Biochemist: The target is an NADPH-dependent FMN reductase-like domain-containing protein: MPAPYSIVALVGSLRKESFTLKIANALAKLAPASLRIDVTMLNGLSFFNQDLEANPPADWLALRDKLKASNGVLVLTPEYNRSIPGVLKNAIDVASRPYGHSSFLGKPVGIISNSPSPLGGVAAAKHLQNIMPGISGPIMGQPEIYLNHVSDAFGDNGELVKDSLKAVLQQYLEAFAVFVAKQNG

The starting minibinder is: GLDEEELDKGETHAEILDVLKKIIKNASGGKAKVEIEYEEENGKVSWIYLKVYIMEDGKVKEKRKLLLVLDDDEKELREALKELLRINFSNF

Computed backbone of the complex, before any changes:
Amino acid sequence: MPAPYSIVALVGSLRKESFTLKIANALAKLAPASLRIDVTMLNGLSFFNQDLEANPPADWLALRDKLKASNGVLVLTPEYNRSIPGVLKNAIDVASRPYGHSSFLGKPVGIISNSPSPLGGVAAAKHLQNIMPGISGPIMGQPEIYLNHVSDAFGDNGELVKDSLKAVLQQYLEAFAVFVAKQNG
Amino acid sequence: GLDEEELDKGETHAEILDVLKKIIKNASGGKAKVEIEYEEENGKVSWIYLKVYIMEDGKVKEKRKLLLVLDDDEKELREALKELLRINFSNF
Repeated sequence: MPAPYSIVALVGSLRKESFTLKIANALAKLAPASLRIDVTMLNGLSFFNQDLEANPPADWLALRDKLKASNGVLVLTPEYNRSIPGVLKNAIDVASRPYGHSSFLGKPVGIISNSPSPLGGVAAAKHLQNIMPGISGPIMGQPEIYLNHVSDAFGDNGELVKDSLKAVLQQYLEAFAVFVAKQNG
Repeated sequence: GLDEEELDKGETHAEILDVLKKIIKNASGGKAKVEIEYEEENGKVSWIYLKVYIMEDGKVKEKRKLLLVLDDDEKELREALKELLRINFSNF
């Protein structure tokens, strides 16, 4: 059996109880056999500062190394102020540097947003669709996915209990698995 | 070219979604084939899979596929779909 493609899922929240983290964990459990998803939290990632590039902090190097080793990236974001959270933007800034050496280089990317807004974080998702093509491989443009009203989707232990969300996430992952395979084939 | 206020003419979820198909088809100059899968739970739409195929000379020229997770009664669904039309389909 060929080894699964490794996927880094960047979680755009630092909160332990965030729905973004719960969605990431559900994706990791629902992933088809061809994918293995590493749920990557951004806690403790030092702010990007170009003065540090000659001697990067160990936390920058760890993130960059994880992304470089991966076969693809899922970027999971809530929506703050019609955009992505600052912690996610910082991770992107860190991993896109040094100039010409983005850790996202060549990596297929999927974008998943969640928000109580009517279109589940569509503005944040569009912001990422503007950002990522400049620093990564191809963005999976179809299907788009926007997750509203996920608060009742998870049980007391954080497990996914809402079949409608499960079905949507499975459909997305099936498409993403095909997309990743094409890019790495 | 969008007339999203036409969504107010649909009274049920099925009617609202049928109006959405007509709006998208009309905005495309009749070129769009629109398929919608959806589910209801407790009288609310729980998710929609919207597939839009732009046809030209009998062939698919372009595809748009969207997965939306919702929890919408009729009023909420109309407002979400109006926003969808403005954000995702404004360039017809």

All the structures and binding outcomes we discuss are computed, and none is measured.

What does A80Y do? The binder's Ala80, in helix 3, only grazes target Pro118 and Leu119.

Structural biologist: Predicted binding is about the same, so the starting design stays. Tyr80 rests against target Pro118, but binder strand 3 loses contacts with target Tyr146, perhaps cancelling any gain.

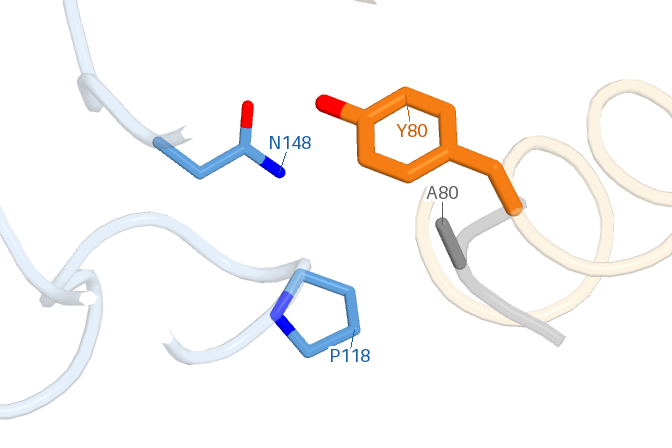
A80Y near target Pro118 and Asn148, with the old side chain gray, the new one orange and target residues blue. Here and below, any dashes link polar atoms that lie close in one sampled model; the text goes by what most predictions agree on, which may be fewer bonds.

Biochemist: What about R64I with L84I? Arg64, in strand 3, forms a salt bridge with target Glu144, and Leu84, in helix 3, touches target Leu119.

Structural biologist: This mutant is predicted to bind worse and cannot be placed reliably on the target. Losing the salt bridge or reshaping the hydrophobic contact could each be responsible.

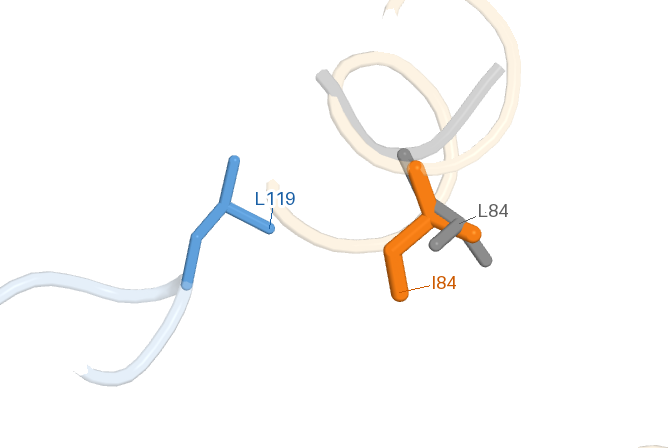
L84I beside target Leu119.

Biochemist: And N42D, in a binder loop with no consistent target contact?

Structural biologist: The prediction is essentially unchanged. Asp42 makes no lasting contact either, which probably explains why, and the mutation is not kept.

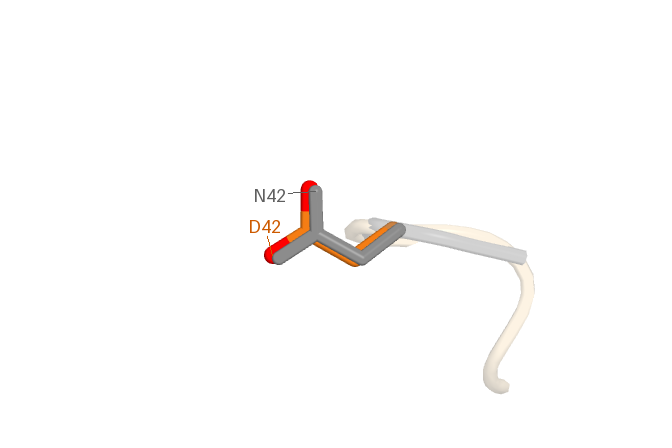
N42D, with no target residue close enough to draw.

Biochemist: Leu67, in strand 3, lies against target Pro143, Val168, Gln171 and Tyr172, and pairs its backbone with Glu144 and Tyr146. How does L67N fare?

Structural biologist: It is predicted to destabilize the complex, and no dependable binding geometry emerges. A short, polar amide probably suits this largely hydrophobic patch poorly.

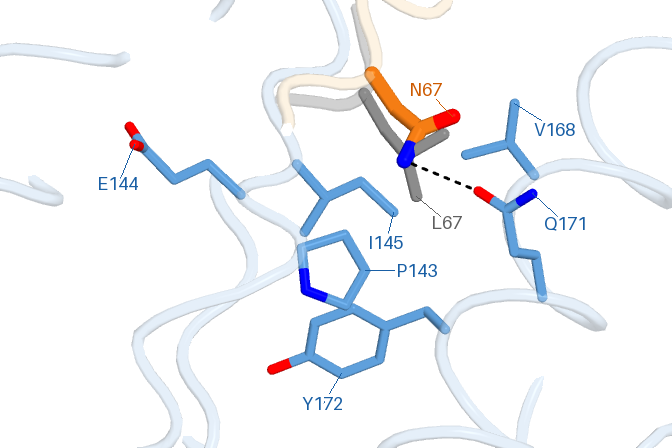
L67N among target Pro143, Val168, Gln171 and Tyr172.

Biochemist: Ile87, in helix 3, contacts target Val122. What happens with I87Y?

Structural biologist: It is a better predicted binder and becomes the best design so far. Tyr87 keeps target Val122 and adds Ala123 and Lys126, so the ring seems to help by covering more of that helix.

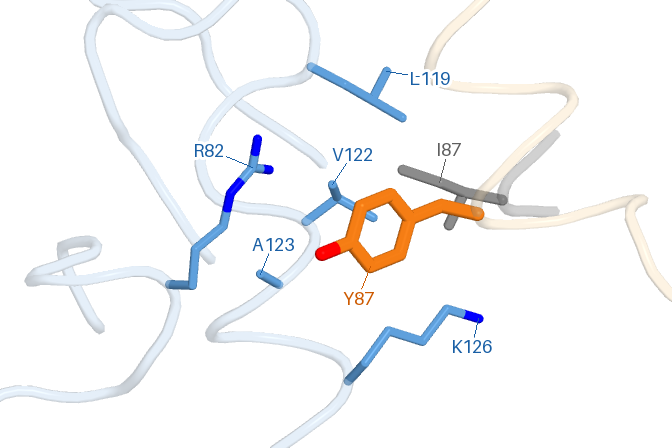
I87Y with target Arg82, Val122, Ala123 and Lys126.

Biochemist: On that background, what about V69Y? Val69, in strand 3, touches target Leu147, Leu165 and Val168, with backbone hydrogen bonds to Tyr146 and Asn148.

Structural biologist: It is predicted to stabilize the complex greatly and is carried forward with I87Y. Tyr69 keeps the backbone bonds and nestles against target Leu147, Val150, Ser164 and Leu165. It probably fills space between the target's strand and helix that valine leaves open.

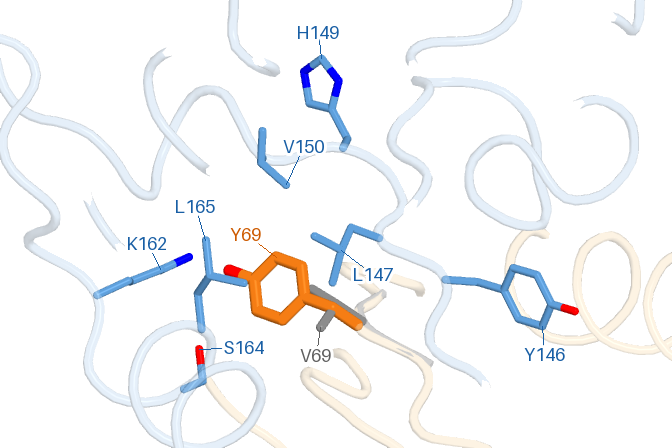
V69Y among target Leu147, Val150, Ser164 and Leu165.

Biochemist: How about L68M with A80Y? Leu68, in strand 3, now contacts target Leu119 and Tyr146, and Ala80 touches target Pro118.

Structural biologist: The pair is predicted to bind worse than the best design so far. Met68 only brushes target Tyr146, while Tyr80 leans on target Leu119. Looser packing at position 68 may be the cost, though the tyrosine could contribute on this background.

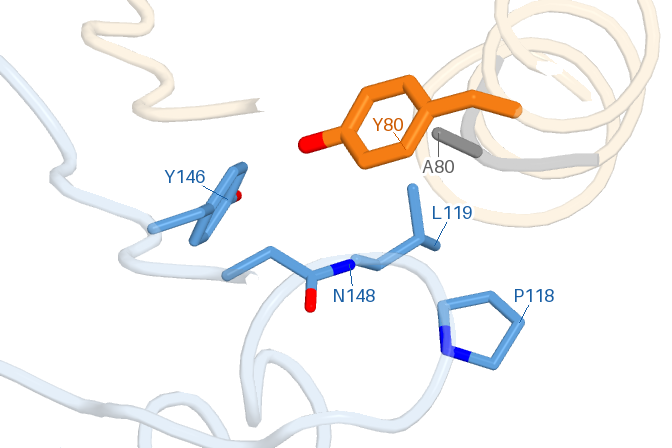
A80Y near target Pro118, Leu119, Tyr146 and Asn148.

Biochemist: And L67K with Y69F? Leu67 sits against target Pro143, Ile145, Gln171 and Tyr172, and Tyr69 lies between target Leu147 and Leu165.

Structural biologist: That is a far poorer predicted binder. The binder shifts, Lys67 keeps only target Pro143 and the Glu144 backbone bond, and Phe69 moves onto the patch Leu67 occupied. A charge resisting burial could drive this, so phenylalanine cannot be judged separately.

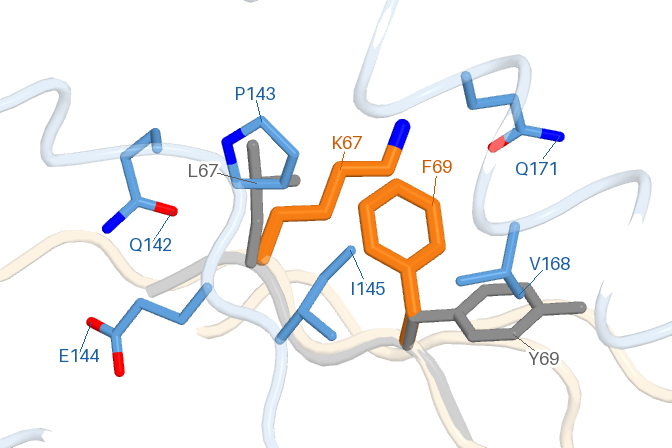
L67K and Y69F near target Pro143, Ile145, Val168 and Gln171, with the old binder laid onto the new pose.

Biochemist: What if L68I and Y69I replace the leucine on target Leu119 and Tyr146 and the tyrosine reaching target Val150 and Ser164?

Structural biologist: Together they are predicted to destabilize the complex severely. Ile68 loses target Tyr146, and Ile69 keeps its backbone bonds but touches only what valine did. These beta-branched side chains probably lack the reach, although their effects cannot be separated.

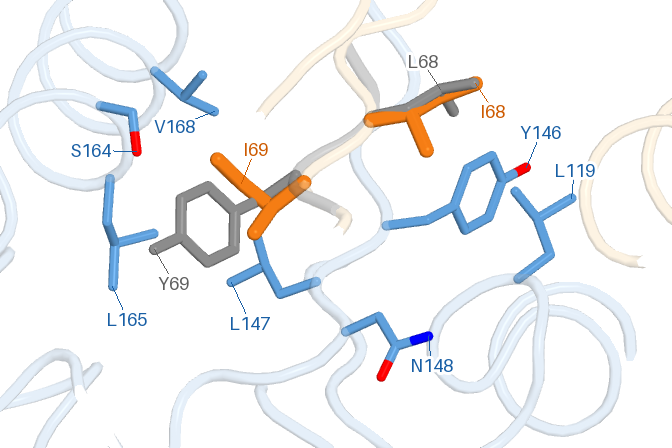
L68I and Y69I with target Leu119, Tyr146, Leu147 and Leu165.

Biochemist: What does L67Q do where leucine meets target Pro143, Ile145, Gln171 and Tyr172?

Structural biologist: It is predicted to bind worse. Gln67 preserves the strand pairing and hydrogen-bonds to target Gln171 and the Val168 backbone, but loses Tyr172. Those bonds apparently do not repay the cost of burying a polar group.

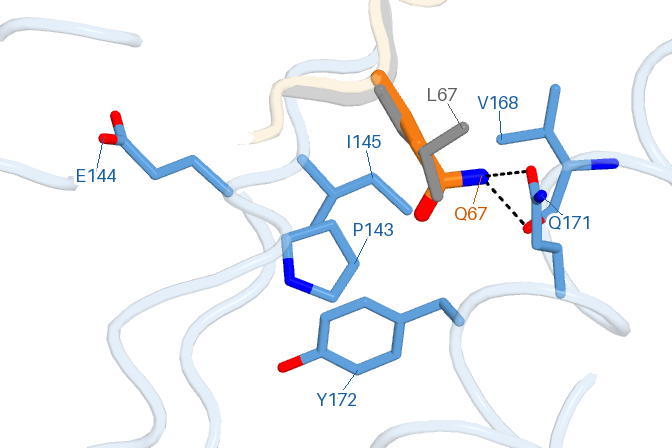
L67Q among target Pro143, Ile145, Val168, Gln171 and Tyr172.

Biochemist: Ser46, in strand 2, just skims target Ser164. What about S46D?

Structural biologist: Predicted binding hardly moves, so serine stays. Asp46 gains a salt bridge to target Lys162 and a hydrogen bond to Ser164, but competition from water may leave little net benefit.

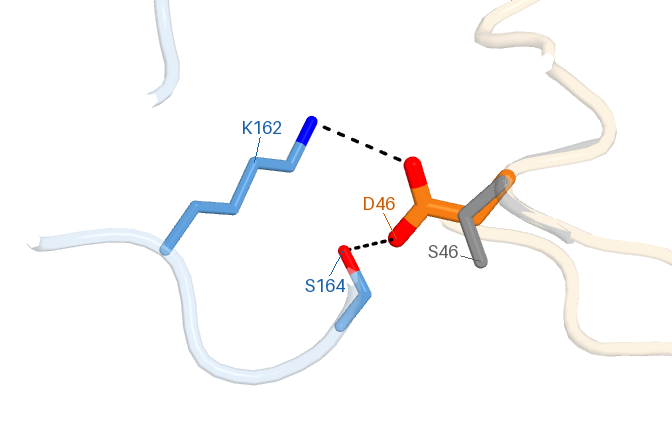
S46D beside target Lys162 and Ser164.

Biochemist: And K65M with L66Y, in strand 3? Lys65 touches target Gln142 and Pro143 and pairs with the backbone of Glu144, a residue that binder Leu66 also contacts.

Structural biologist: This mutant is predicted to bind better, and both mutations join the best design so far. Met65 and Tyr66 keep the same partners, so their contacts alone don't explain it. Nearby packing may improve, as binder Tyr49, Lys63 and Leu67 gain target Pro143, Gln142 and Val168, respectively. Neither mutation can be credited alone.

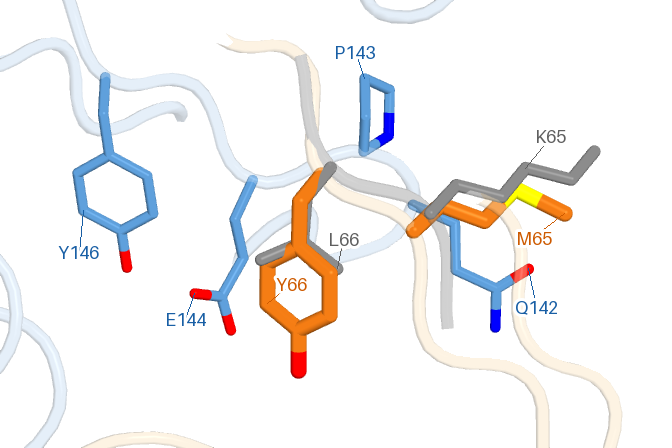
K65M and L66Y along target Gln142, Pro143, Glu144 and Tyr146.

Biochemist: What about L68F with Y69K? Leu68 still touches target Leu119 and Tyr146, and Tyr69's partners include target Leu147, Val150, Leu165 and Val168.

Structural biologist: Predicted binding is far worse. The binder shifts, Phe68 retains only target Leu119, and Lys69 trades its packing and strand pairing for a hydrogen bond to the target's His149 backbone. Lysine probably suits that hydrophobic site badly, though Phe68 may share the blame.

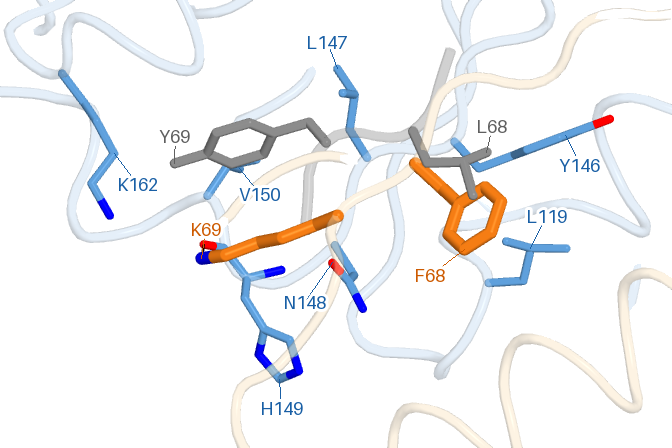
L68F and Y69K near target Leu119, Tyr146, Leu147 and His149.

Biochemist: And S46A with Y69W, changing the serine that skims target Ser164 and that same tyrosine?

Structural biologist: It is a comparable predicted binder, and neither mutation is kept. Ala46 remains peripheral. Trp69 holds the backbone bonds, contacts target Val150, Lys162, Leu165 and Val168, and hydrogen-bonds to Ser164, suggesting that another large aromatic can serve here.

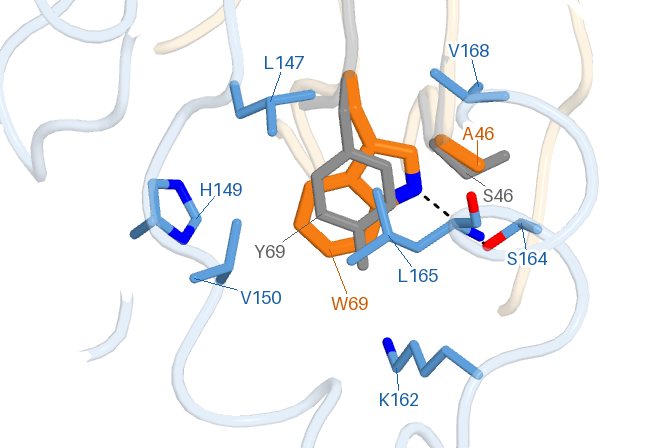
S46A and Y69W with target Val150, Lys162, Ser164, Leu165 and Val168.

Biochemist: Ala80 now sits at the fringe of target Pro118 and Leu119. How does A80F fare?

Structural biologist: It is predicted to destabilize the complex. Phe80 contacts both residues and target Asn148, but binder Leu68 loses target Leu119, and binder Asp71 loses its salt bridge to target Lys162. As with tyrosine here, the ring seems to gain contacts at its neighbors' expense.

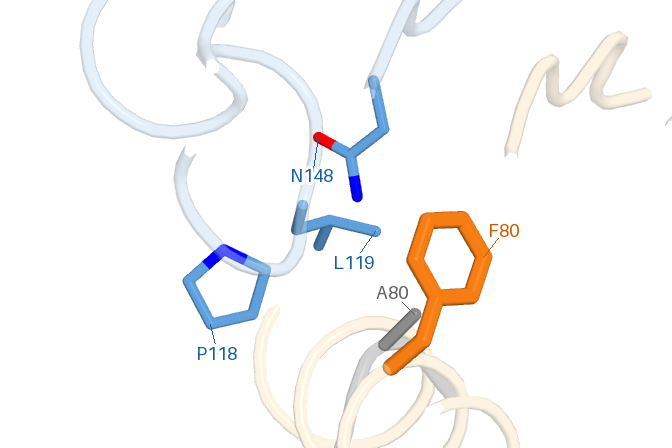
A80F beside target Pro118, Leu119 and Asn148.

Biochemist: What about Y69T, replacing the ring that lies among target Leu147, Val150, Ser164 and Leu165?

Structural biologist: It is a poorer predicted binder. Thr69 keeps the strand pairing and adds a hydrogen bond to the target's Asn148 backbone, but no longer reaches Val150 or Ser164. It is probably too small for the site.

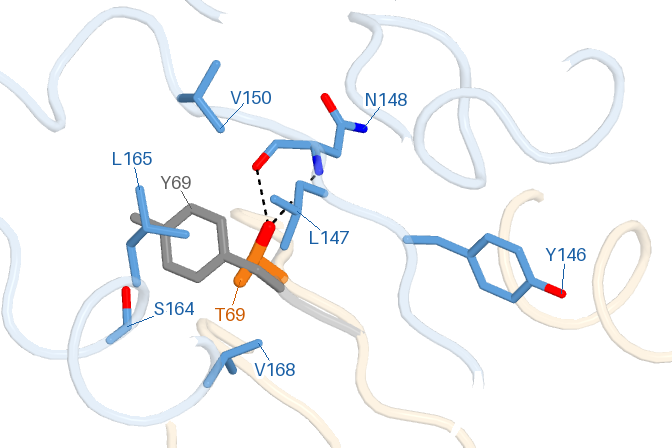
Y69T among target Leu147, Asn148, Val150, Ser164 and Leu165.

Biochemist: Which design ranks highest overall?

Structural biologist: The one carrying K65M, L66Y, V69Y and I87Y, which is predicted to bind far better than the start, with a confidently modelled interface: GLDEEELDKGETHAEILDVLKKIIKNASGGKAKVEIEYEEENGKVSWIYLKVYIMEDGKVKEKRMYLLYLDDDEKELREALKELLRYNFSNF

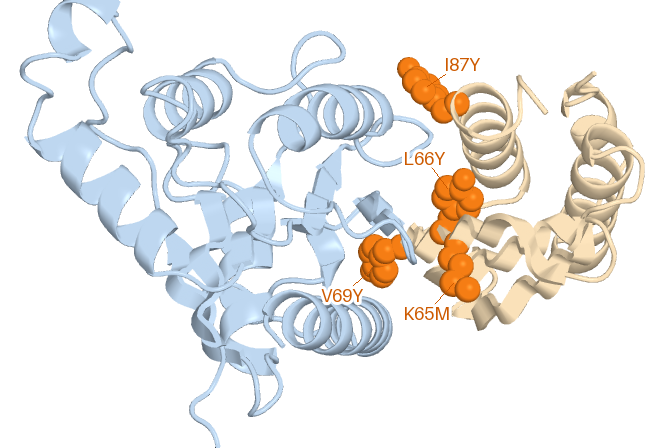
The final complex, with the target pale blue, the binder pale orange and side chains that differ from the start as orange spheres.

Biochemist: So what does this target want from a binder?

Structural biologist: The predictions favor a strand whose positions 65, 67 and 69 pair with the backbone of target Glu144, Tyr146 and Asn148. On it, they favor leucine at 67 for the patch around target Pro143 and Tyr172, and a large aromatic, tyrosine or tryptophan, at 69. Methionine at 65 and tyrosine at 66 help as a pair. Leucine at 68 looks worth keeping, though its replacements all come with other mutations. On helix 3, tyrosine at 87 covers target Val122, Ala123 and Lys126.

They disfavor polar or charged side chains at binder position 67, and small ones or probably lysine at 69. A ring at 80 is neutral at best, and an extra salt bridge from 46 adds little. Predicted binding benefits most from side chains that fill the available hydrophobic space while leaving the strand pairing intact.